Reading a nanobody interface with a cupin

The target is a cupin from Synechococcales, and the sequence shown may be one domain of the protein. The site spans strands and their neighboring loops, with acidic, basic and nonpolar side chains among several glycines. The binder is a 113-residue nanobody.

Target: MNRFAIGLLALGTLSGSTSFAHNYEGGITADPITIQNQSTDVLGNPFDYAEGTPSVKPLNVTLWPGEETNWHQHNVPLWVYVTEGSFVVDYGSKGEKTFSKCMSYLEPMNWCHKGINGTKQSKAIIVYMGQVGIEDHTDCKRQ

Starting nanobody: QVQLQESGGGLVQPGGSLRLSCAASGTIVSLNNMGWYRQAPGKERELVASILRLGTLLYAESVEGRFTISRDNVKNTLYLQMNSLKPEDTAMYYCRDRSTKSWGQGTQVTVSS

Here is the predicted structure of the unmutated complex.
Amino acid sequence: MNRFAIGLLALGTLSGSTSFAHNYEGGITADPITIQNQSTDVLGNPFDYAEGTPSVKPLNVTLWPGEETNWHQHNVPLWVYVTEGSFVVDYGSKGEKTFSKCMSYLEPMNWCHKGINGTKQSKAIIVYMGQVGIEDHTDCKRQ
Amino acid sequence: QVQLQESGGGLVQPGGSLRLSCAASGTIVSLNNMGWYRQAPGKERELVASILRLGTLLYAESVEGRFTISRDNVKNTLYLQMNSLKPEDTAMYYCRDRSTKSWGQGTQVTVSS
Repeated sequence: MNRFAIGLLALGTLSGSTSFAHNYEGGITADPITIQNQSTDVLGNPFDYAEGTPSVKPLNVTLWPGEETNWHQHNVPLWVYVTEGSFVVDYGSKGEKTFSKCMSYLEPMNWCHKGINGTKQSKAIIVYMGQVGIEDHTDCKRQ
Repeated sequence: QVQLQESGGGLVQPGGSLRLSCAASGTIVSLNNMGWYRQAPGKERELVASILRLGTLLYAESVEGRFTISRDNVKNTLYLQMNSLKPEDTAMYYCRDRSTKSWGQGTQVTVSS
């Protein structure tokens, strides 16, 4: 777990022995969630926000053991945060990537992919950051 | 469409080994996303091991380190090498092509003294 806001503490932080408050007063703590890339999707493509009237759709997703999605693509920006387990996403000619508990990432837009769960239940919070009038995803063929 | 035929099951003592085979045939056979499942009496069918299109291997915790999934794309055959077998591994074992959702008929594995 990388900490970007911690300058050169250089202090011998024992594993898990020291913590400190972040950006808020009064005992409110905000710790970052790991994200694969901040300004690109997980495949390295530029990431931009939607330009229309916003249509934000958060979802709790459960991937049951041995299940997988159809090949599909997303037509709007999507953030994914894995809260339990792990799964593989097959991006076709751009390879496979594994995402595990406590990881988050930005799914590519307009690129066909398939989610493939393993032998245990997995869970994720996903947030479509889309726009009115644009479908979130459509079926497609592997490229 | 793909047809799958399992073989290699049988009776084995605890600690023994078996190798299951799954021959795939049909119009277009790729073995791109394959799995071995098992179903013990009174239990639901569960995924035991899977091999994905680019070779990623997935295992149930109960068999990791003991079972090995592999494939031979020349012979269109999927394998499950089962070592250090335990009585709880007793089940009907099924081969599945996860891309086409096709199942084999199964082969029985029985581990008992």

Every structure and binding outcome here comes from prediction, and none has been measured. Numbering runs sequentially along each chain, without an antibody numbering scheme. Substitutions are always in the binder, and the residues they contact are the target's. Each design is built on the best design so far, initially the starting nanobody, and replaces it only by outranking it.

1. Problem: In CDR2, L54 rests against target G95 and E96 and hydrogen-bonds to E96 through its backbone, while the backbone of Y59 bonds to T119. Is L54H with Y59T predicted to be beneficial, detrimental or neutral? Solution: Detrimental. The model cannot place this binder reliably, so its contacts are unknown. Backbone bonds need no particular side chain, which suggests that altered shape or polarity is responsible.

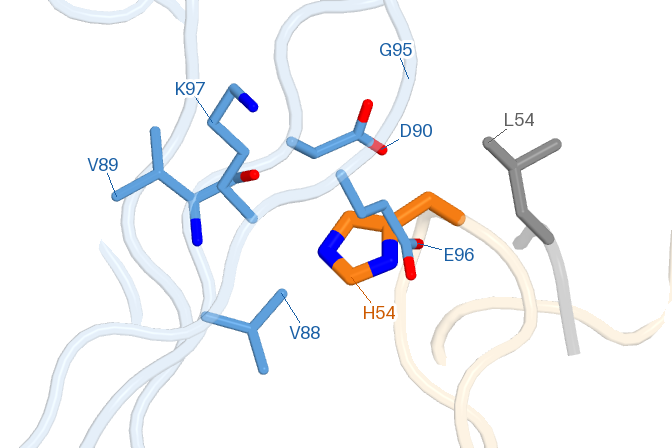
L54H overlaid on the earlier pose, with the old side chain gray, the new one orange and target residues, including G95 and E96, blue. In every panel, a dashed line is a polar contact in that particular model; the discussion ignores those that don't recur across predictions.

2. Problem: In CDR2, L52 lies against target V88 and I116, T56 hydrogen-bonds to E96, and L58 grazes V88, N117 and G118. With L52Q, T56I and L58H, is binding predicted to be tighter? Solution: No, less tight. No dependable pose emerges. Glutamine would bring a polar group to a nonpolar patch, and isoleucine lacks threonine's hydroxyl, so either could contribute.

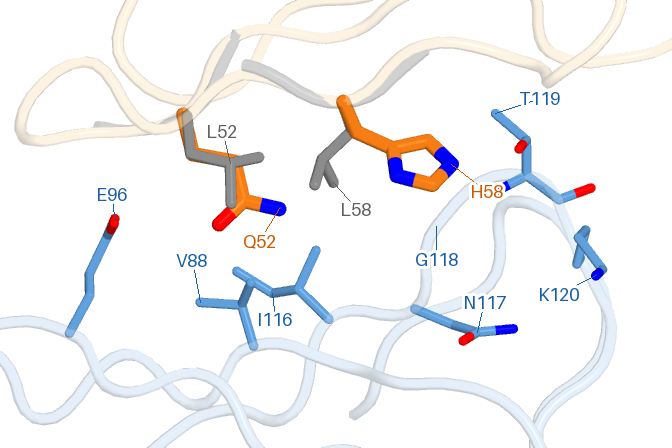
L52Q and L58H overlaid on the earlier pose, with target V88, I116 and G118.

3. Problem: N33 in CDR1 hydrogen-bonds to target E68, and L58 makes only glancing contact. R98 in CDR3 forms a salt bridge with E68 and bonds to the backbones of G66 and N117. How should N33Q, L58F and R98N rank against the best design so far? Solution: Above it in predicted binding, and all three carry forward. Q33 keeps the E68 bond and reaches I116, while F58 settles against V88 and G118. N98 only brushes G66 and E68, and framework L47 and A60 lose contact with G66 and T119, respectively. The added nonpolar contact may outweigh these losses, though no substitution can take sole credit.

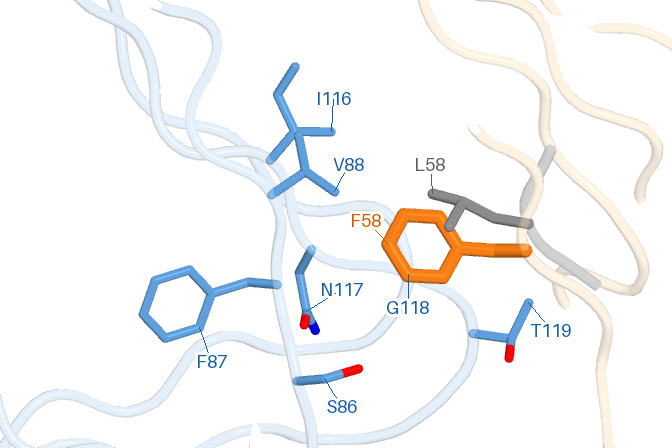
L58F with target V88, N117 and G118.

4. Problem: R53 in CDR2 forms a salt bridge with target D90, bonds to the G92 backbone, and lies against G92 and the like-charged R142. L54 covers G95 and E96. After R53Y and L54M, is the binder expected to bind more or less avidly? Solution: Much less avidly, it seems. Its placement becomes uncertain. Tyrosine would relieve the repulsion from R142 but forfeit the D90 salt bridge, probably a poor trade.

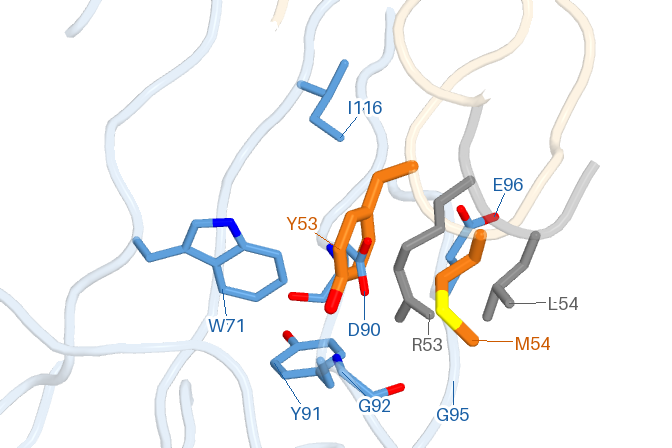
R53Y and L54M overlaid on the earlier pose, with target D90, G92 and E96.

5. Problem: L54 contacts target G95 and E96, and N98 skims G66 and E68. With L54G and N98R, does the binder gain or lose predicted affinity? Solution: It loses a great deal, and no trustworthy complex forms in the model. Glycine removes a side chain and loosens the backbone, while arginine restores bulk and charge to CDR3. This pair alone cannot tell us which matters.

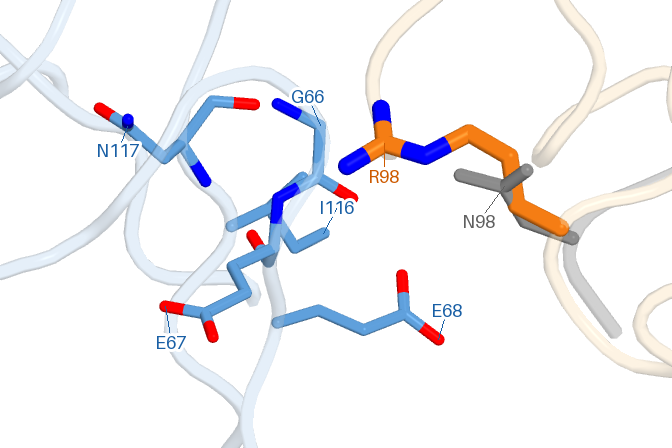
N98R overlaid on the earlier pose, with target G66, E68 and N117.

6. Problem: L52 touches target V88 and I116, R53 pairs with D90, and Y59 bonds to T119. In what direction, if any, would L52P, R53W and Y59F move predicted binding? Solution: Sharply downward, with the binding mode unresolved. Proline may distort CDR2, and tryptophan cannot supply a charge to meet D90.

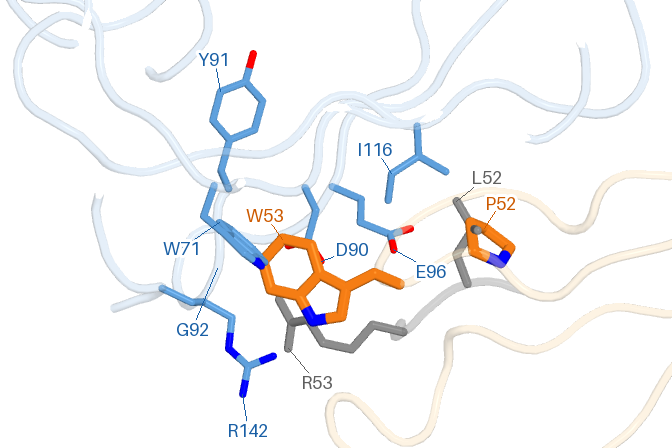
R53W and L52P overlaid on the earlier pose, with target D90, G92 and I116.

7. Problem: Q33 bonds to target E68 and touches I116, while L54 and Y59 make backbone bonds to E96 and T119. Are Q33K, L54D and Y59K together predicted to be beneficial, detrimental or neutral? Solution: Strongly detrimental. The model finds no convincing fit. Aspartate would sit beside acidic E96, and lysine at 33, though attracted to E68, could be repelled by target K114.

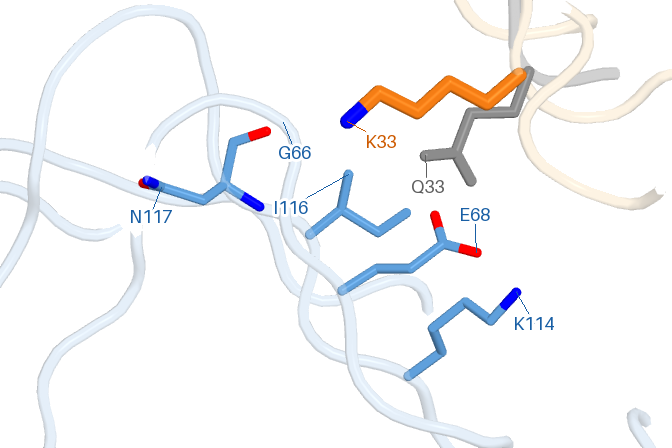
Q33K overlaid on the earlier pose, with target E68, K114 and I116.

8. Problem: Q33 meets target E68 and I116, T56 bonds to E96, and F58 covers V88 and G118. Do Q33V, T56E and F58L give tighter predicted binding? Solution: No, far weaker, and the pose is in doubt. Valine has no side-chain group to bond with E68, glutamate would face E96's like charge, and leucine offers less surface than phenylalanine. Any of these could hurt.

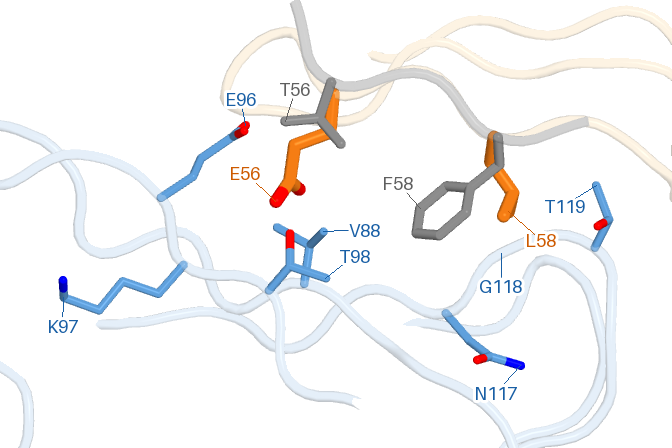
F58L and T56E overlaid on the earlier pose, with target V88, E96 and G118.

9. Problem: Q33 contacts target E68 and I116, and N98 lies at the fringe of G66 and E68. Where should Q33N with N98R rank against the best design so far? Solution: Below it in predicted binding, without a reliable pose. This is the starting nanobody plus L58F, so the phenylalanine alone does not reproduce the gain of design 3. Both designs that restore R98 fall back, which casts suspicion on it.

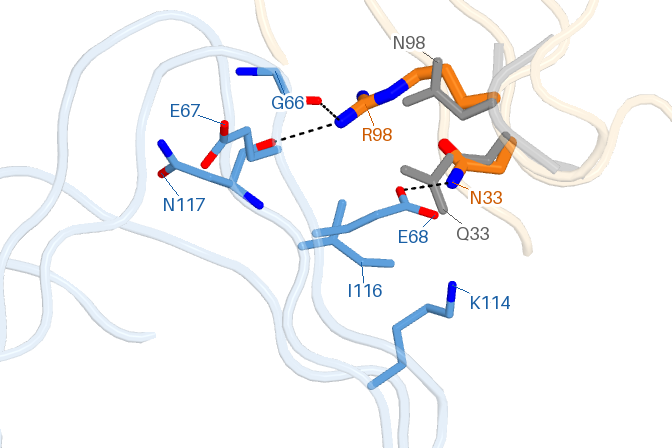
N98R and Q33N with target G66, E68 and I116.

10. Problem: L52 sits on target V88 and I116, R53 engages D90 and G92, and Y59 bonds to T119. After L52I, R53F and Y59W, is modelled binding more or less avid? Solution: Far less avid, apparently, and the binder's position is unsettled. Every aromatic replacement for R53 has accompanied a large drop, consistent with a need for the D90 salt bridge, although none comes alone.

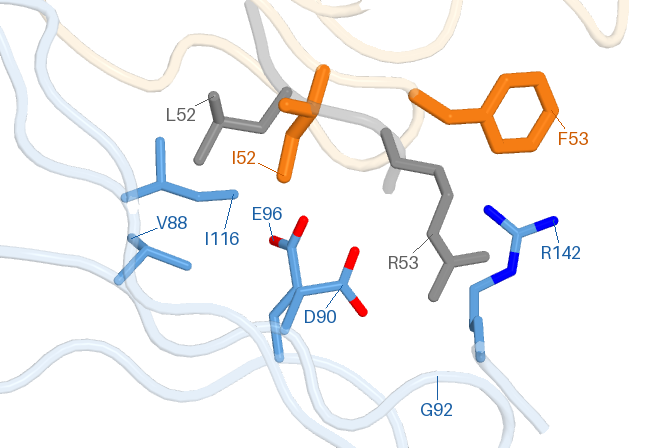
R53F and L52I overlaid on the earlier pose, with target V88, D90 and I116.

11. Problem: Q33 contacts target E68 and I116, and L54 lies along G95 and E96. With Q33N and L54G, is affinity predicted to rise or fall? Solution: It rises, and both substitutions carry forward. N33 keeps the E68 bond and G54 the backbone bond to E96, but their packing contacts go, as does that of R53 with G92. Meanwhile binder T56 reaches V88, binder R96 forms a salt bridge with E67, and N98 bonds to the G66 backbone. A small resettling may explain the gain. Since G54 is tolerated here, R98 looks the likelier problem in design 5.

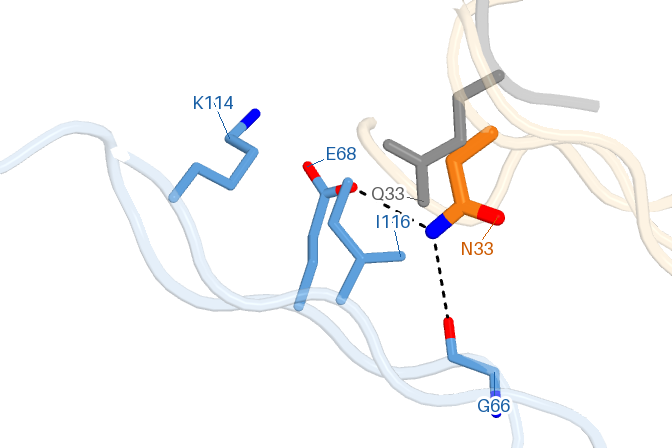
Q33N with target E68, K114 and I116.

12. Problem: T56 now touches target V88 as well as bonding to E96, and Y59 bonds to T119. Which way, if any, would T56I and Y59L move predicted binding? Solution: Steeply downward, with no credible docking. Isoleucine might suit V88, but it gives up the hydroxyl that serves E96. Losing the ring at 59 may also count.

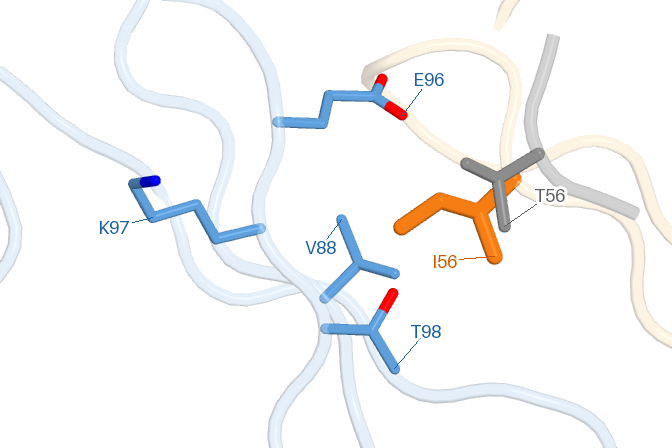
T56I overlaid on the earlier pose, with target V88 and E96.

13. Problem: N32 in CDR1 has no stable target contact, and G54 bonds to E96 through its backbone. Is N32S with G54L predicted to be beneficial, detrimental or neutral? Solution: Strongly beneficial, and both carry forward. L54 again lies against G95 and E96, though the backbone bond disappears, T56 leaves V88 and N98 loosens from G66. S32 makes no lasting contact either. Leucine may supply useful packing and serine may shape CDR1, but the contacts do not explain so large a gain.

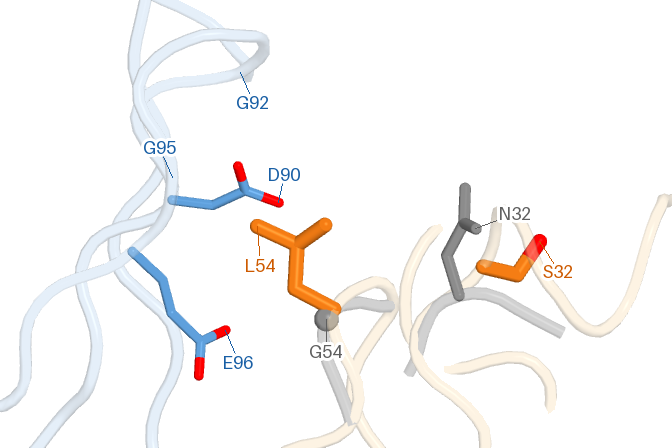
G54L and N32S with target D90, G95 and E96.

14. Problem: T56 bonds to target E96, N98 grazes G66 and E68, and K101 in CDR3 now forms a salt bridge with E67. Do T56A, N98D and K101S make predicted binding tighter? Solution: No, much weaker, and the arrangement is uncertain. Two polar links are removed and a negative charge arrives near E67 and E68, plausibly a poor match for this acidic loop.

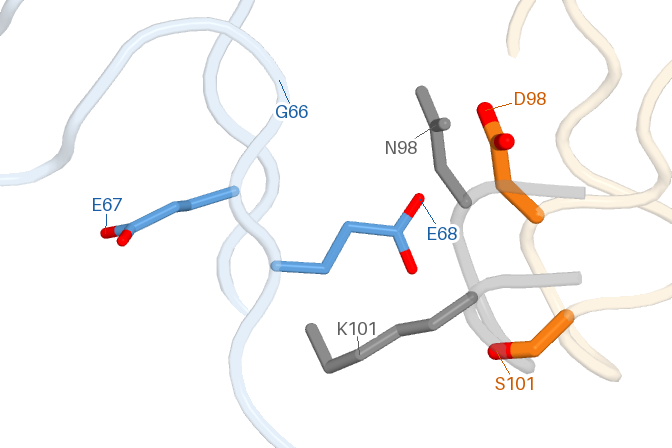
N98D and K101S with target G66, E67 and E68.

15. Problem: L52 contacts target V88 and I116, and F58 contacts V88 and G118. How should L52R with F58N rank against the best design so far? Solution: Far below it in predicted binding, with no secure placement. Both nonpolar partners of V88 become polar or charged, and burying such groups there is probably costly.

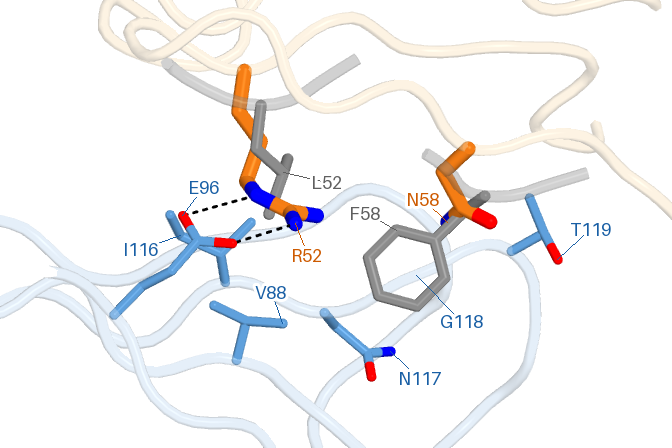
L52R and F58N with target V88, I116 and G118.

16. Problem: N33 bonds to target E68 and now touches I116, R53 bonds to D90 and G92, and Y59 bonds to T119. After N33L, R53K and Y59T, should we expect more or less avid binding? Solution: Much less avid, it seems, and the model settles on no clear pose. Leucine cannot replace the amide's bond to E68. Lysine keeps the charge but may not reach both D90 and G92 as arginine's broad tip does.

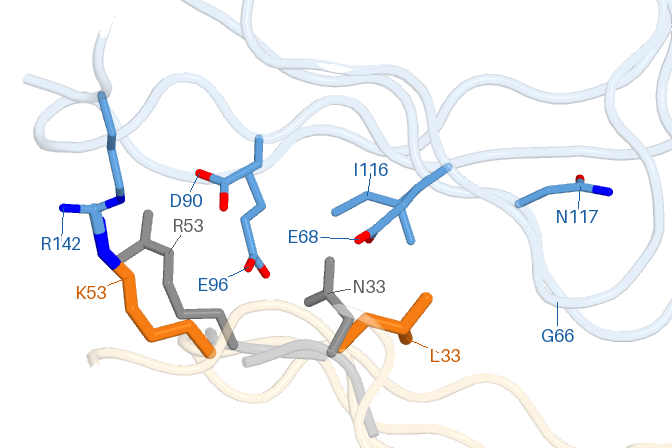
R53K and N33L with target E68, D90 and R142.

17. Problem: L52 rests on target V88 and I116, Y59 bonds to T119, and binder R96 in CDR3 only brushes G66 and E67. With L52V, Y59K and R96I, is predicted affinity gained or lost? Solution: Lost, by a wide margin, and the complex is poorly defined. Valine may be too short to span the nonpolar patch, while R96I removes a positive charge near E67. The share due to Y59K is unknown.

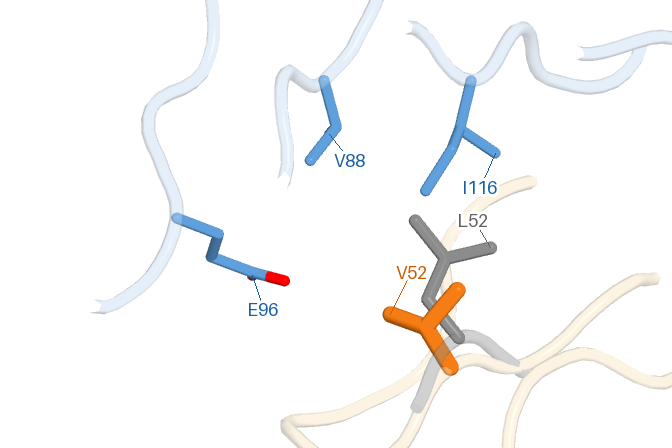
L52V overlaid on the earlier pose, with target V88, E96 and I116.

The best design overall is design 13, which differs from the start by N32S, L58F and R98N. It ranks far above the start in predicted binding, and its interface is modelled with confidence.

Final nanobody: QVQLQESGGGLVQPGGSLRLSCAASGTIVSLSNMGWYRQAPGKERELVASILRLGTLFYAESVEGRFTISRDNVKNTLYLQMNSLKPEDTAMYYCRDNSTKSWGQGTQVTVSS

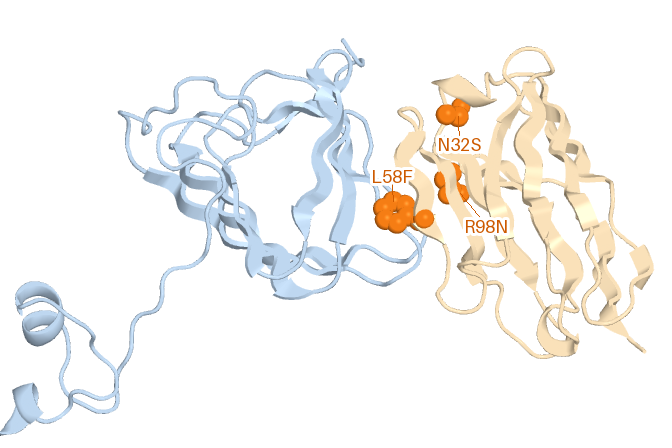
The final complex, with the target pale blue, the binder pale orange and side chains that differ from the start as orange spheres.

What does this target want? The predictions favor an interface carried mainly by CDR2, with nonpolar L52 and F58 over target V88, I116 and G118. They favor arginine at 53 for D90 and the G92 backbone, and the hydroxyl of T56 for E96. Leucine at 54 covers G95 and E96, although glycine is tolerated in one setting. Binder Y59, through its backbone, and framework L47 meet T119. Every design replacing Y59 ranks lower, for reasons its contacts leave unclear.

At the target's acidic loop, the predictions favor an amide at binder position 33 and the hydroxyl of S99 for E68, with K101 for E67. Neutral N98 and the non-contacting S32 complete the preferred combination. They disfavor polar groups over V88, aromatic rings at 53, acids beside the target's glutamates, and a return to R98. Because every design changes several residues at once, each of these single-position preferences remains an inference.